A binder for this ASCH domain-containing protein faces a chemically mixed surface. Greasy side chains that water solvates poorly lie among charged ones and polar backbone groups, which are costly to bury without a partner. The problem is to cover the first kind while satisfying the others.

Target sequence: MLTSRTWELVRARGSRLDISDRLVRRNGRDAVVVYRWEIAPRWEEEHHIEIAIAQVDATGLVLVRSELLSCWPYRYEELEVELHRVGLRTEVSTFDLEAENYMVVASKV

Starting minibinder, 71 residues: MSKDAIIRISDEDDNRFIVLSSGMTLREALELIGQNYDALRSGESVIYRDSDGRVFHIFLEDDEWIIRRIA

Predicted complex (target, then binder):
């Protein structure tokens, strides 16, 4: 099984800033996660996502980690082509243009 | 060639995002999974070093393929 972002939806929403809707636990402290999406005009261009973690302490929110990631989105059809190319067959797919994520169960033969 | 997947945010929490690859293309990642399919299904893991010297851990966790950069 693999899970993937629905890149068609991510690109359609465009460049934006998202904040996690709930606190996460990190090193015994509450934290929030901030996502900054940088969407390129074309699929084949480099896209970016910045992931920042801010922890709550006595003084407020303190940034403890920030990473900028390069990524190259892919269409669902491209994922299926690449799965088939390596000899895997899709048995289950939850791909949906309206869902932020989907999962694929694929097996050999 | 460098492509990044969405990174898991906390080692302590269940995040629904799985790193497909960190610094790999979709094609490269699926080639490694395909070549090692039987070993991964049996519970083995794979250490892969690319031509740039990056090191990845490839394994199956809760029936999901994980590729994590470790160096």
């Amino acid at each position: 099984m693999l899970t993937s972002r629905t890149w068609e939806l991510v690109r359609a929403r465009g460049s934006r800033l998202d904040i996690s809707d709930r606190l996460v636990r990190r090193n015994g402290r509450d934290a929030v996660v901030v996502y900054r999406w940088e969407i390129a005009p074309r699929w084949e261009e480099e896209h970016h996502i910045e992931i920042a973690i801010a922890q709550v302490d006595a003084t407020g929110l303190v940034l403890v980690r920030s990473e900028l990631l390069s990524c190259w989105p892919y269409r669902y059809e491209e994922l299926e082509v690449e799965l088939h190319r390596v000899g895997l067959r899709t048995e289950v797919s939850t791909f949906d243009l309206e869902a932020e994520n989907y999962m694929v169960v694929a097996s050999k033969v | 060639m460098s492509k990044d997947a969405i990174i898991r945010i906390s080692d302590e929490d269940d995040n629904r995002f799985i790193v497909l690859s960190s610094g790999m293309t979709l094609r490269e990642a699926l080639e490694l999974i395909g070549q090692n399919y039987d070993a991964l299904r049996s519970g083995e893991s794979v250490i892969y070093r690319d031509s740039d010297g990056r090191v990845f851990h490839i394994f199956l966790e809760d029936d999901e393929w994980i590729i994590r950069r470790i160096a």

All structures and binding outcomes here are computed, and none is measured in a laboratory. Each variant is compared with the working design, the best so far, and every swap is in the binder.

Glu64, in the binder's third strand, rests against target Met1 and hydrogen-bonds to target Thr3. For binding, is Glu64Val an upgrade or a downgrade?

Prediction: A downgrade. No reliable bound structure emerges. Valine's side chain cannot hydrogen-bond, so losing the link to Thr3 is a likely cost.

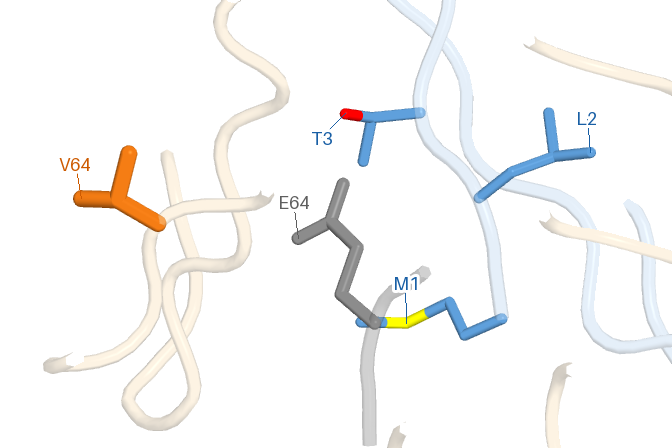
Glu64Val overlaid near target Met1, Leu2 and Thr3, with the old side chain gray, the new one orange and target residues blue. These views use one predicted model apiece and draw its polar contacts as dashes; some don't hold up in repeat predictions, and the text doesn't count them.

In the binder's first helix, Lys3 lies against target Trp72, while Asp13 has no steady partner. Does Lys3Glu/Asp13Gly make the binder bind better?

Prediction: No, it binds worse, and its placement is uncertain. The charge reversal may hurt, or glycine may loosen the helix.

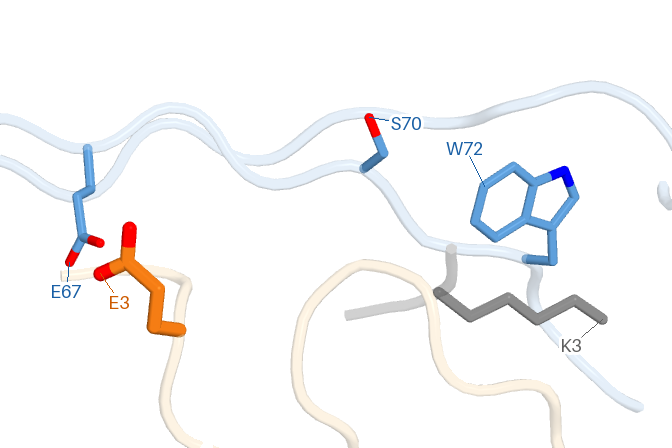
Lys3Glu overlaid near target Glu67, Ser70 and Trp72.

Binder Glu31, in the second helix, forms a salt bridge with target Arg85, and binder Glu64 meets target Met1 and Thr3. Glu31Arg/Glu64Asp: keep or toss?

Prediction: Toss; binding worsens. The new contacts are unresolved, but arginine could repel Arg85, and the shorter aspartate could fall short of Thr3.

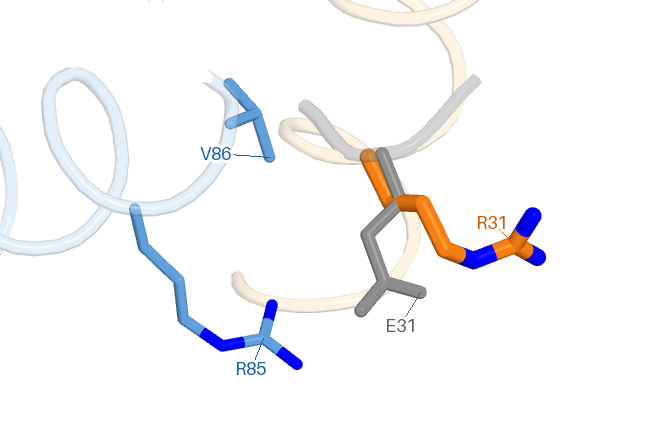
Glu31Arg overlaid near target Arg85 and Val86.

Arg27, in the binder's second helix, pairs with target Glu82 and lies against the like-charged target Arg85. Binder loop residue Ser2 has no lasting contact. Does Ser2Arg/Arg27Leu leave affinity intact?

Prediction: No, affinity drops, with no dependable pose. Losing the salt bridge may outweigh any relief from repulsion, though the arginine at position 2 could also contribute.

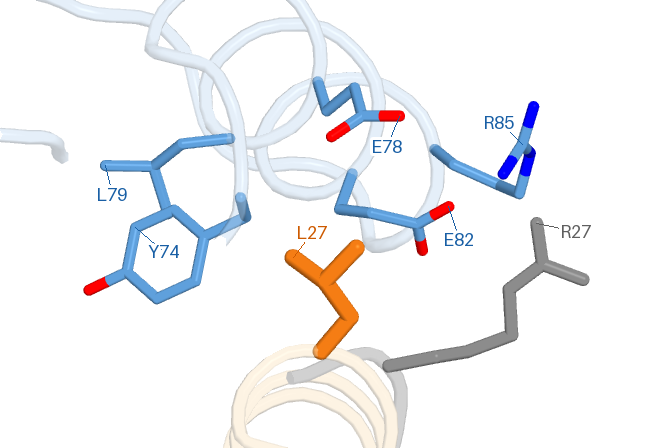
Arg27Leu beside target Tyr74, Glu82 and Arg85.

Ile7, in the binder's first helix, touches target Leu69, and binder Glu31 pairs with target Arg85. Is Ile7Val/Glu31Tyr a step up or down for binding?

Prediction: A step down. The variant cannot be placed with confidence. A smaller greasy contact and a lost charge are both plausible causes.

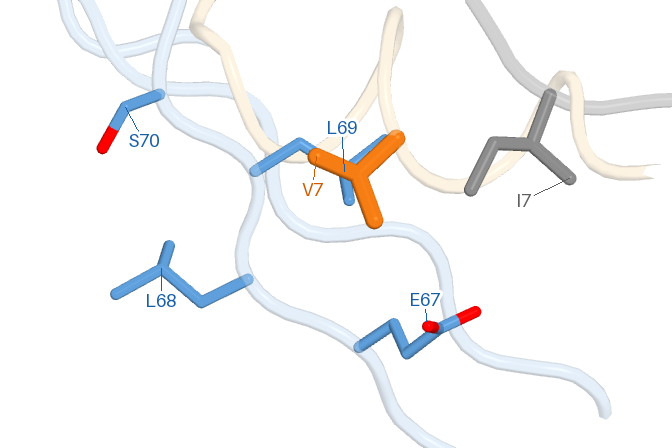
Ile7Val overlaid near target Glu67, Leu68, Leu69 and Ser70.

Ile9, in the binder's first helix, grazes target Tyr35, while binder loop residue Asp63 shares a backbone hydrogen bond with target Met1. Does Ile9Trp/Asp63Pro strengthen binding?

Prediction: No, binding weakens, and the bound arrangement is unclear. Proline restricts the backbone and lacks an amide hydrogen, which may disturb that bond. Tryptophan may also be too bulky.

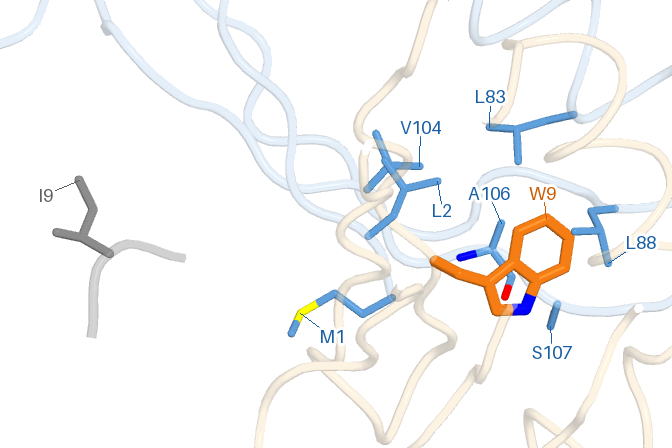
Ile9Trp overlaid on the earlier pose, with target Met1, Leu2, Leu88 and Ala106.

Trp65, in the binder's third strand, nestles among target Met1, Leu2, Leu88 and Ala106 and bonds to the Met1 backbone. Glu12, in its first helix, has no stable contact. Is Glu12Asn/Trp65Tyr one to keep or toss?

Prediction: Toss; binding suffers. No trustworthy pose is available, but tyrosine's smaller ring would probably cover this hydrophobic patch less fully.

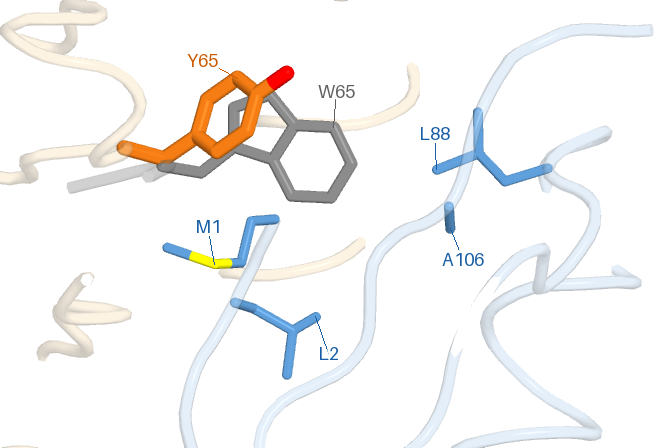
Trp65Tyr overlaid near target Met1, Leu2, Leu88 and Ala106.

On the binder's second helix, Leu26 sits against target Tyr74, Leu79 and Glu82, and Tyr37 against target Leu88, Ser107 and Lys108. Does affinity hold steady with Leu26Ser/Tyr37Gln?

Prediction: No, it falls, and the model settles on no clear pose. Both swaps trade nonpolar surface for smaller polar groups, so either could weaken the packing.

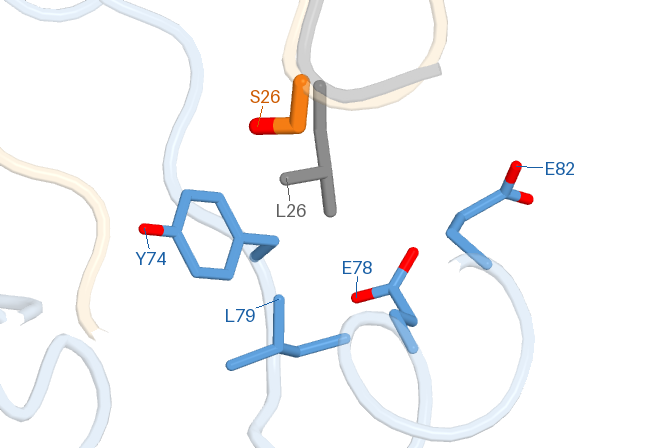
Leu26Ser overlaid near target Tyr74, Glu78, Leu79 and Glu82.

In the loop after the binder's first helix, Asp14 has no steady partner and Ile18 only brushes target Thr3. Is Asp14Asn/Ile18Asp a binding upgrade or downgrade?

Prediction: An upgrade, and this variant becomes the working design. The binder shifts on the target, yet neither new residue makes a stable contact, so their contacts do not explain the gain.

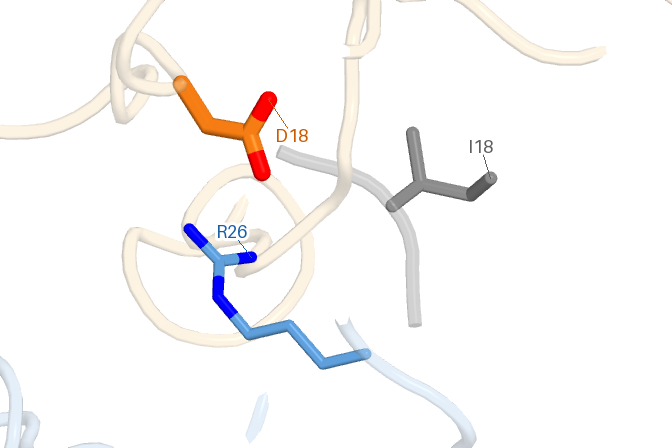
Ile18Asp with target Arg26, the old binder overlaid on the new pose.

Binder loop residue Phe17 makes no lasting contact with the target, and Ile33, in the binder's second helix, only just reaches target Leu88. Does Phe17Tyr/Ile33Met improve binding?

Prediction: No, it binds far worse, and no credible bound structure appears. Such sparse contacts do not explain so large a loss. The added hydroxyl or the more flexible methionine might disturb the binder's own packing.

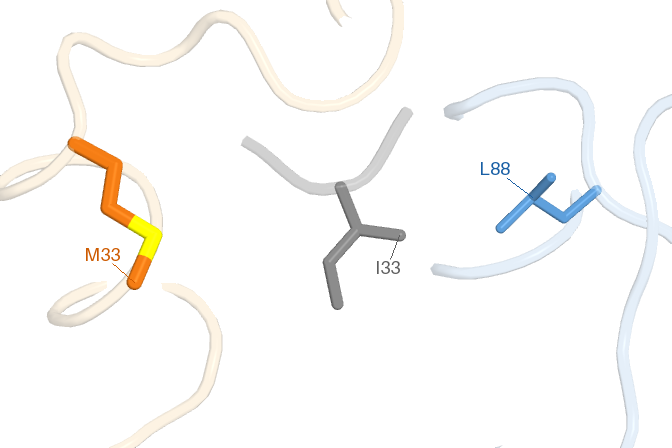
Ile33Met overlaid near target Leu88.

In the current pose, neither Lys3 nor Asp4 of the binder's first helix consistently touches the target. Lys3Trp/Asp4Tyr: keep or toss, binding-wise?

Prediction: Toss; it binds far worse and has no convincing placement. Lost contacts offer no explanation. Perhaps replacing two charges with large rings unsettles the helix or favors competing arrangements.

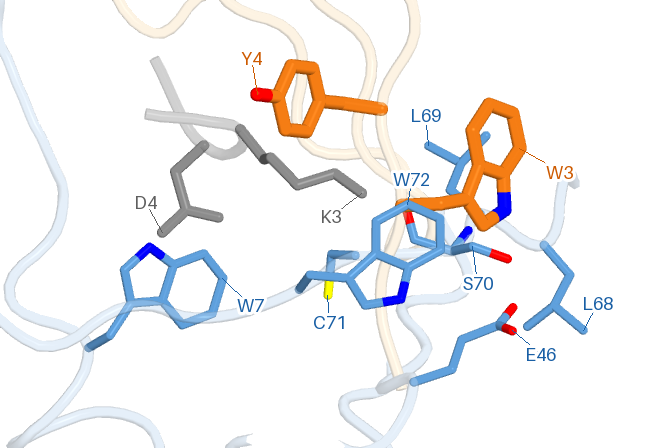
Lys3Trp/Asp4Tyr overlaid near target Trp7, Leu69, Ser70 and Trp72.

Binder Ser10, in the first helix, has no regular contact with the target. Does Ser10Ala leave affinity unchanged?

Prediction: No, affinity increases, and the swap joins the working design. The pose moves again, with Ala10 just reaching target Tyr35 and binder Ile9 leaving target Val33. Alanine favors helices and is easier to bury than serine, which may matter more than so light a touch.

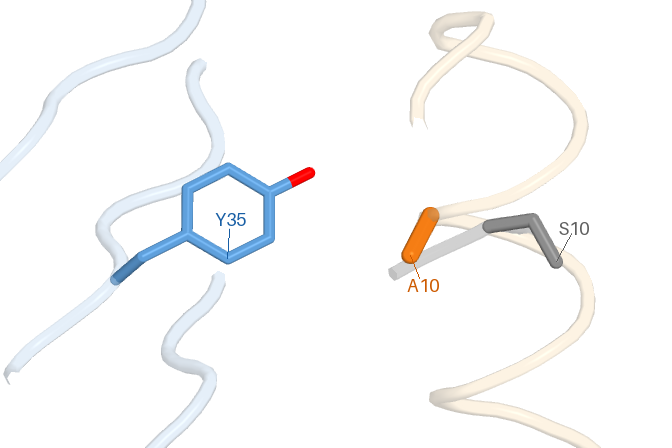
Ser10Ala near target Tyr35, the old binder overlaid on the new pose.

In the binder's second helix, Gly34 skims target Val86. Binder Tyr37 lies against target Leu88, Ser107 and Lys108 and hydrogen-bonds to the Lys108 backbone. For binding, is Gly34Glu/Tyr37Leu an upgrade or a downgrade?

Prediction: A large downgrade, leaving the pose in doubt. Leucine, like glutamine earlier, lacks tyrosine's ring and hydroxyl, which suggests that they matter. Glutamate might also crowd Val86.

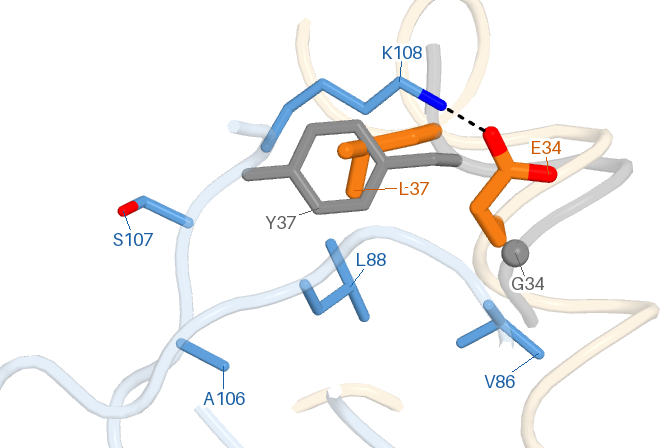
Gly34Glu/Tyr37Leu beside target Val86, Leu88, Ser107 and Lys108.

Neither Ala5, in the binder's first helix, nor Ser22, in a binder loop, has a steady target partner. Does Ala5Glu/Ser22Asp strengthen binding?

Prediction: Yes, binding goes up, and both swaps carry forward. Glu5 remains unpartnered, but Asp22 settles against target Leu69 and hydrogen-bonds to the backbone of target Ser70. As the pose shifts, binder Gly23 forms a backbone-to-backbone bond with Ser70, binder Met1 meets target Ile53, and binder Phe17 meets target Leu2. Fastening the loop to a target strand plausibly helps, although neither swap is tested alone.

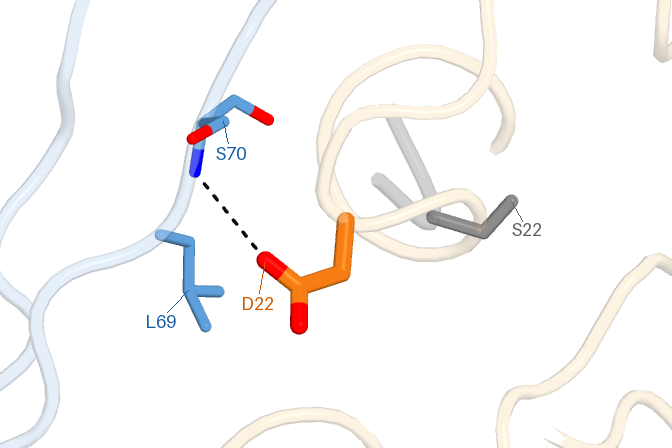
Ser22Asp beside target Leu69 and Ser70.

Binder Glu31 now makes only glancing contact with target Val86. Is Glu31Phe one to keep or toss?

Prediction: Toss; it binds much worse, with no reliable pose. The earlier salt bridge to target Arg85 is already absent, so the contacts do not account for this. Every replacement tried here removes a negative charge, so glutamate may be useful for solvation or longer-range attraction.

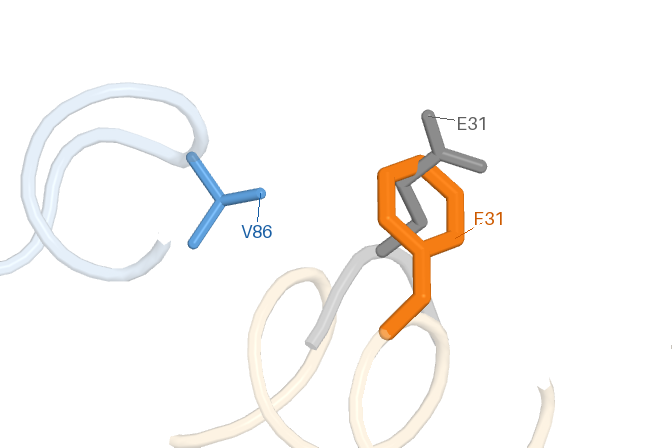
Glu31Phe overlaid near target Val86.

On the binder's first helix, Lys3 now touches target Glu67, and Ile6 lies against target Ile51, Arg65, Ser66 and Glu67. Does affinity stay the same with Lys3Arg/Ile6Phe?

Prediction: No, affinity rises, and both swaps enter the working design. Arg3 forms a salt bridge with Glu67 while lying against the like-charged Arg65. Phe6 covers target Ile51, Ile53, Arg65 and Glu67. Elsewhere, binder Met1, Leu26 and Glu64 gain packing against target Val64, Glu78 and Thr3, respectively. The charge pair and the broader hydrophobic cover may both contribute.

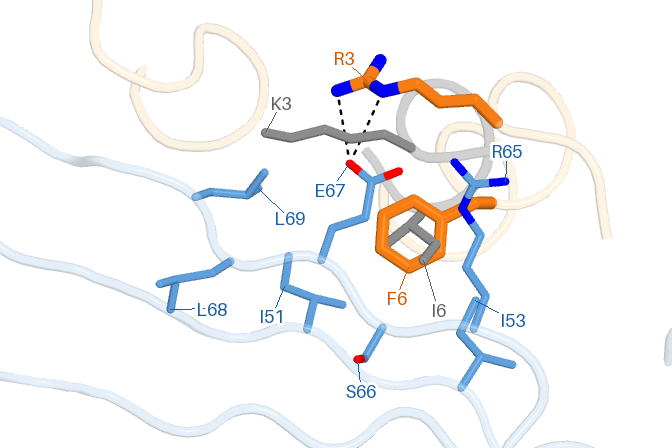
Lys3Arg/Ile6Phe beside target Ile51, Ile53, Arg65 and Glu67.

The best design overall carries Lys3Arg/Ala5Glu/Ile6Phe/Ser10Ala/Asp14Asn/Ile18Asp/Ser22Asp. It has a confidently modelled interface and is predicted to bind far better than the start.

Final sequence: MSRDEFIRIADEDNNRFDVLSDGMTLREALELIGQNYDALRSGESVIYRDSDGRVFHIFLEDDEWIIRRIA

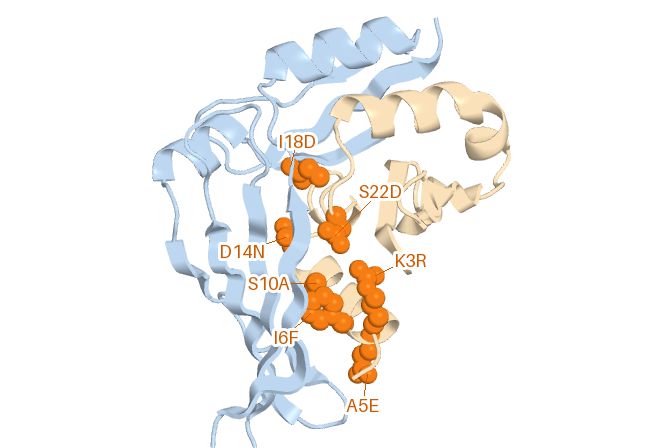
The whole final complex, with the target pale blue, the binder pale orange and side chains that differ from the start as orange spheres.

For this target, the predictions favor nonpolar cover over several patches. Binder Phe6, Ile9 and the small Ala10 occupy the surface around target Ile51 and Ile53, while binder Leu26 and Leu30 lie along the target helix bearing Leu79, Leu83 and Val86. Large aromatics, binder Tyr37 and Trp65, meet target Leu88 and its surroundings.

Around these patches, the models favor polar groups with partners. Binder Arg3 and Arg27 pair with target Glu67 and Glu82, and binder Glu12 and Asp38 with target Arg26 and Lys108. Acidic side chains also make hydrogen bonds in the final pose: binder Asp18 to target Ser4 and Trp7, binder Asp22 to the target Ser70 backbone, and binder Glu64 to target Thr3.

The predictions disfavor shrinking the binder's anchors at 26, 37 and 65, removing its charges at 27, 31 and 64, putting proline at 63, or placing large rings at 3 and 4. Even mild swaps at 17 and 33 fare badly together. Most of these warnings come from paired swaps, so the clearest are the two isolated by single ones: keep glutamate at binder positions 31 and 64.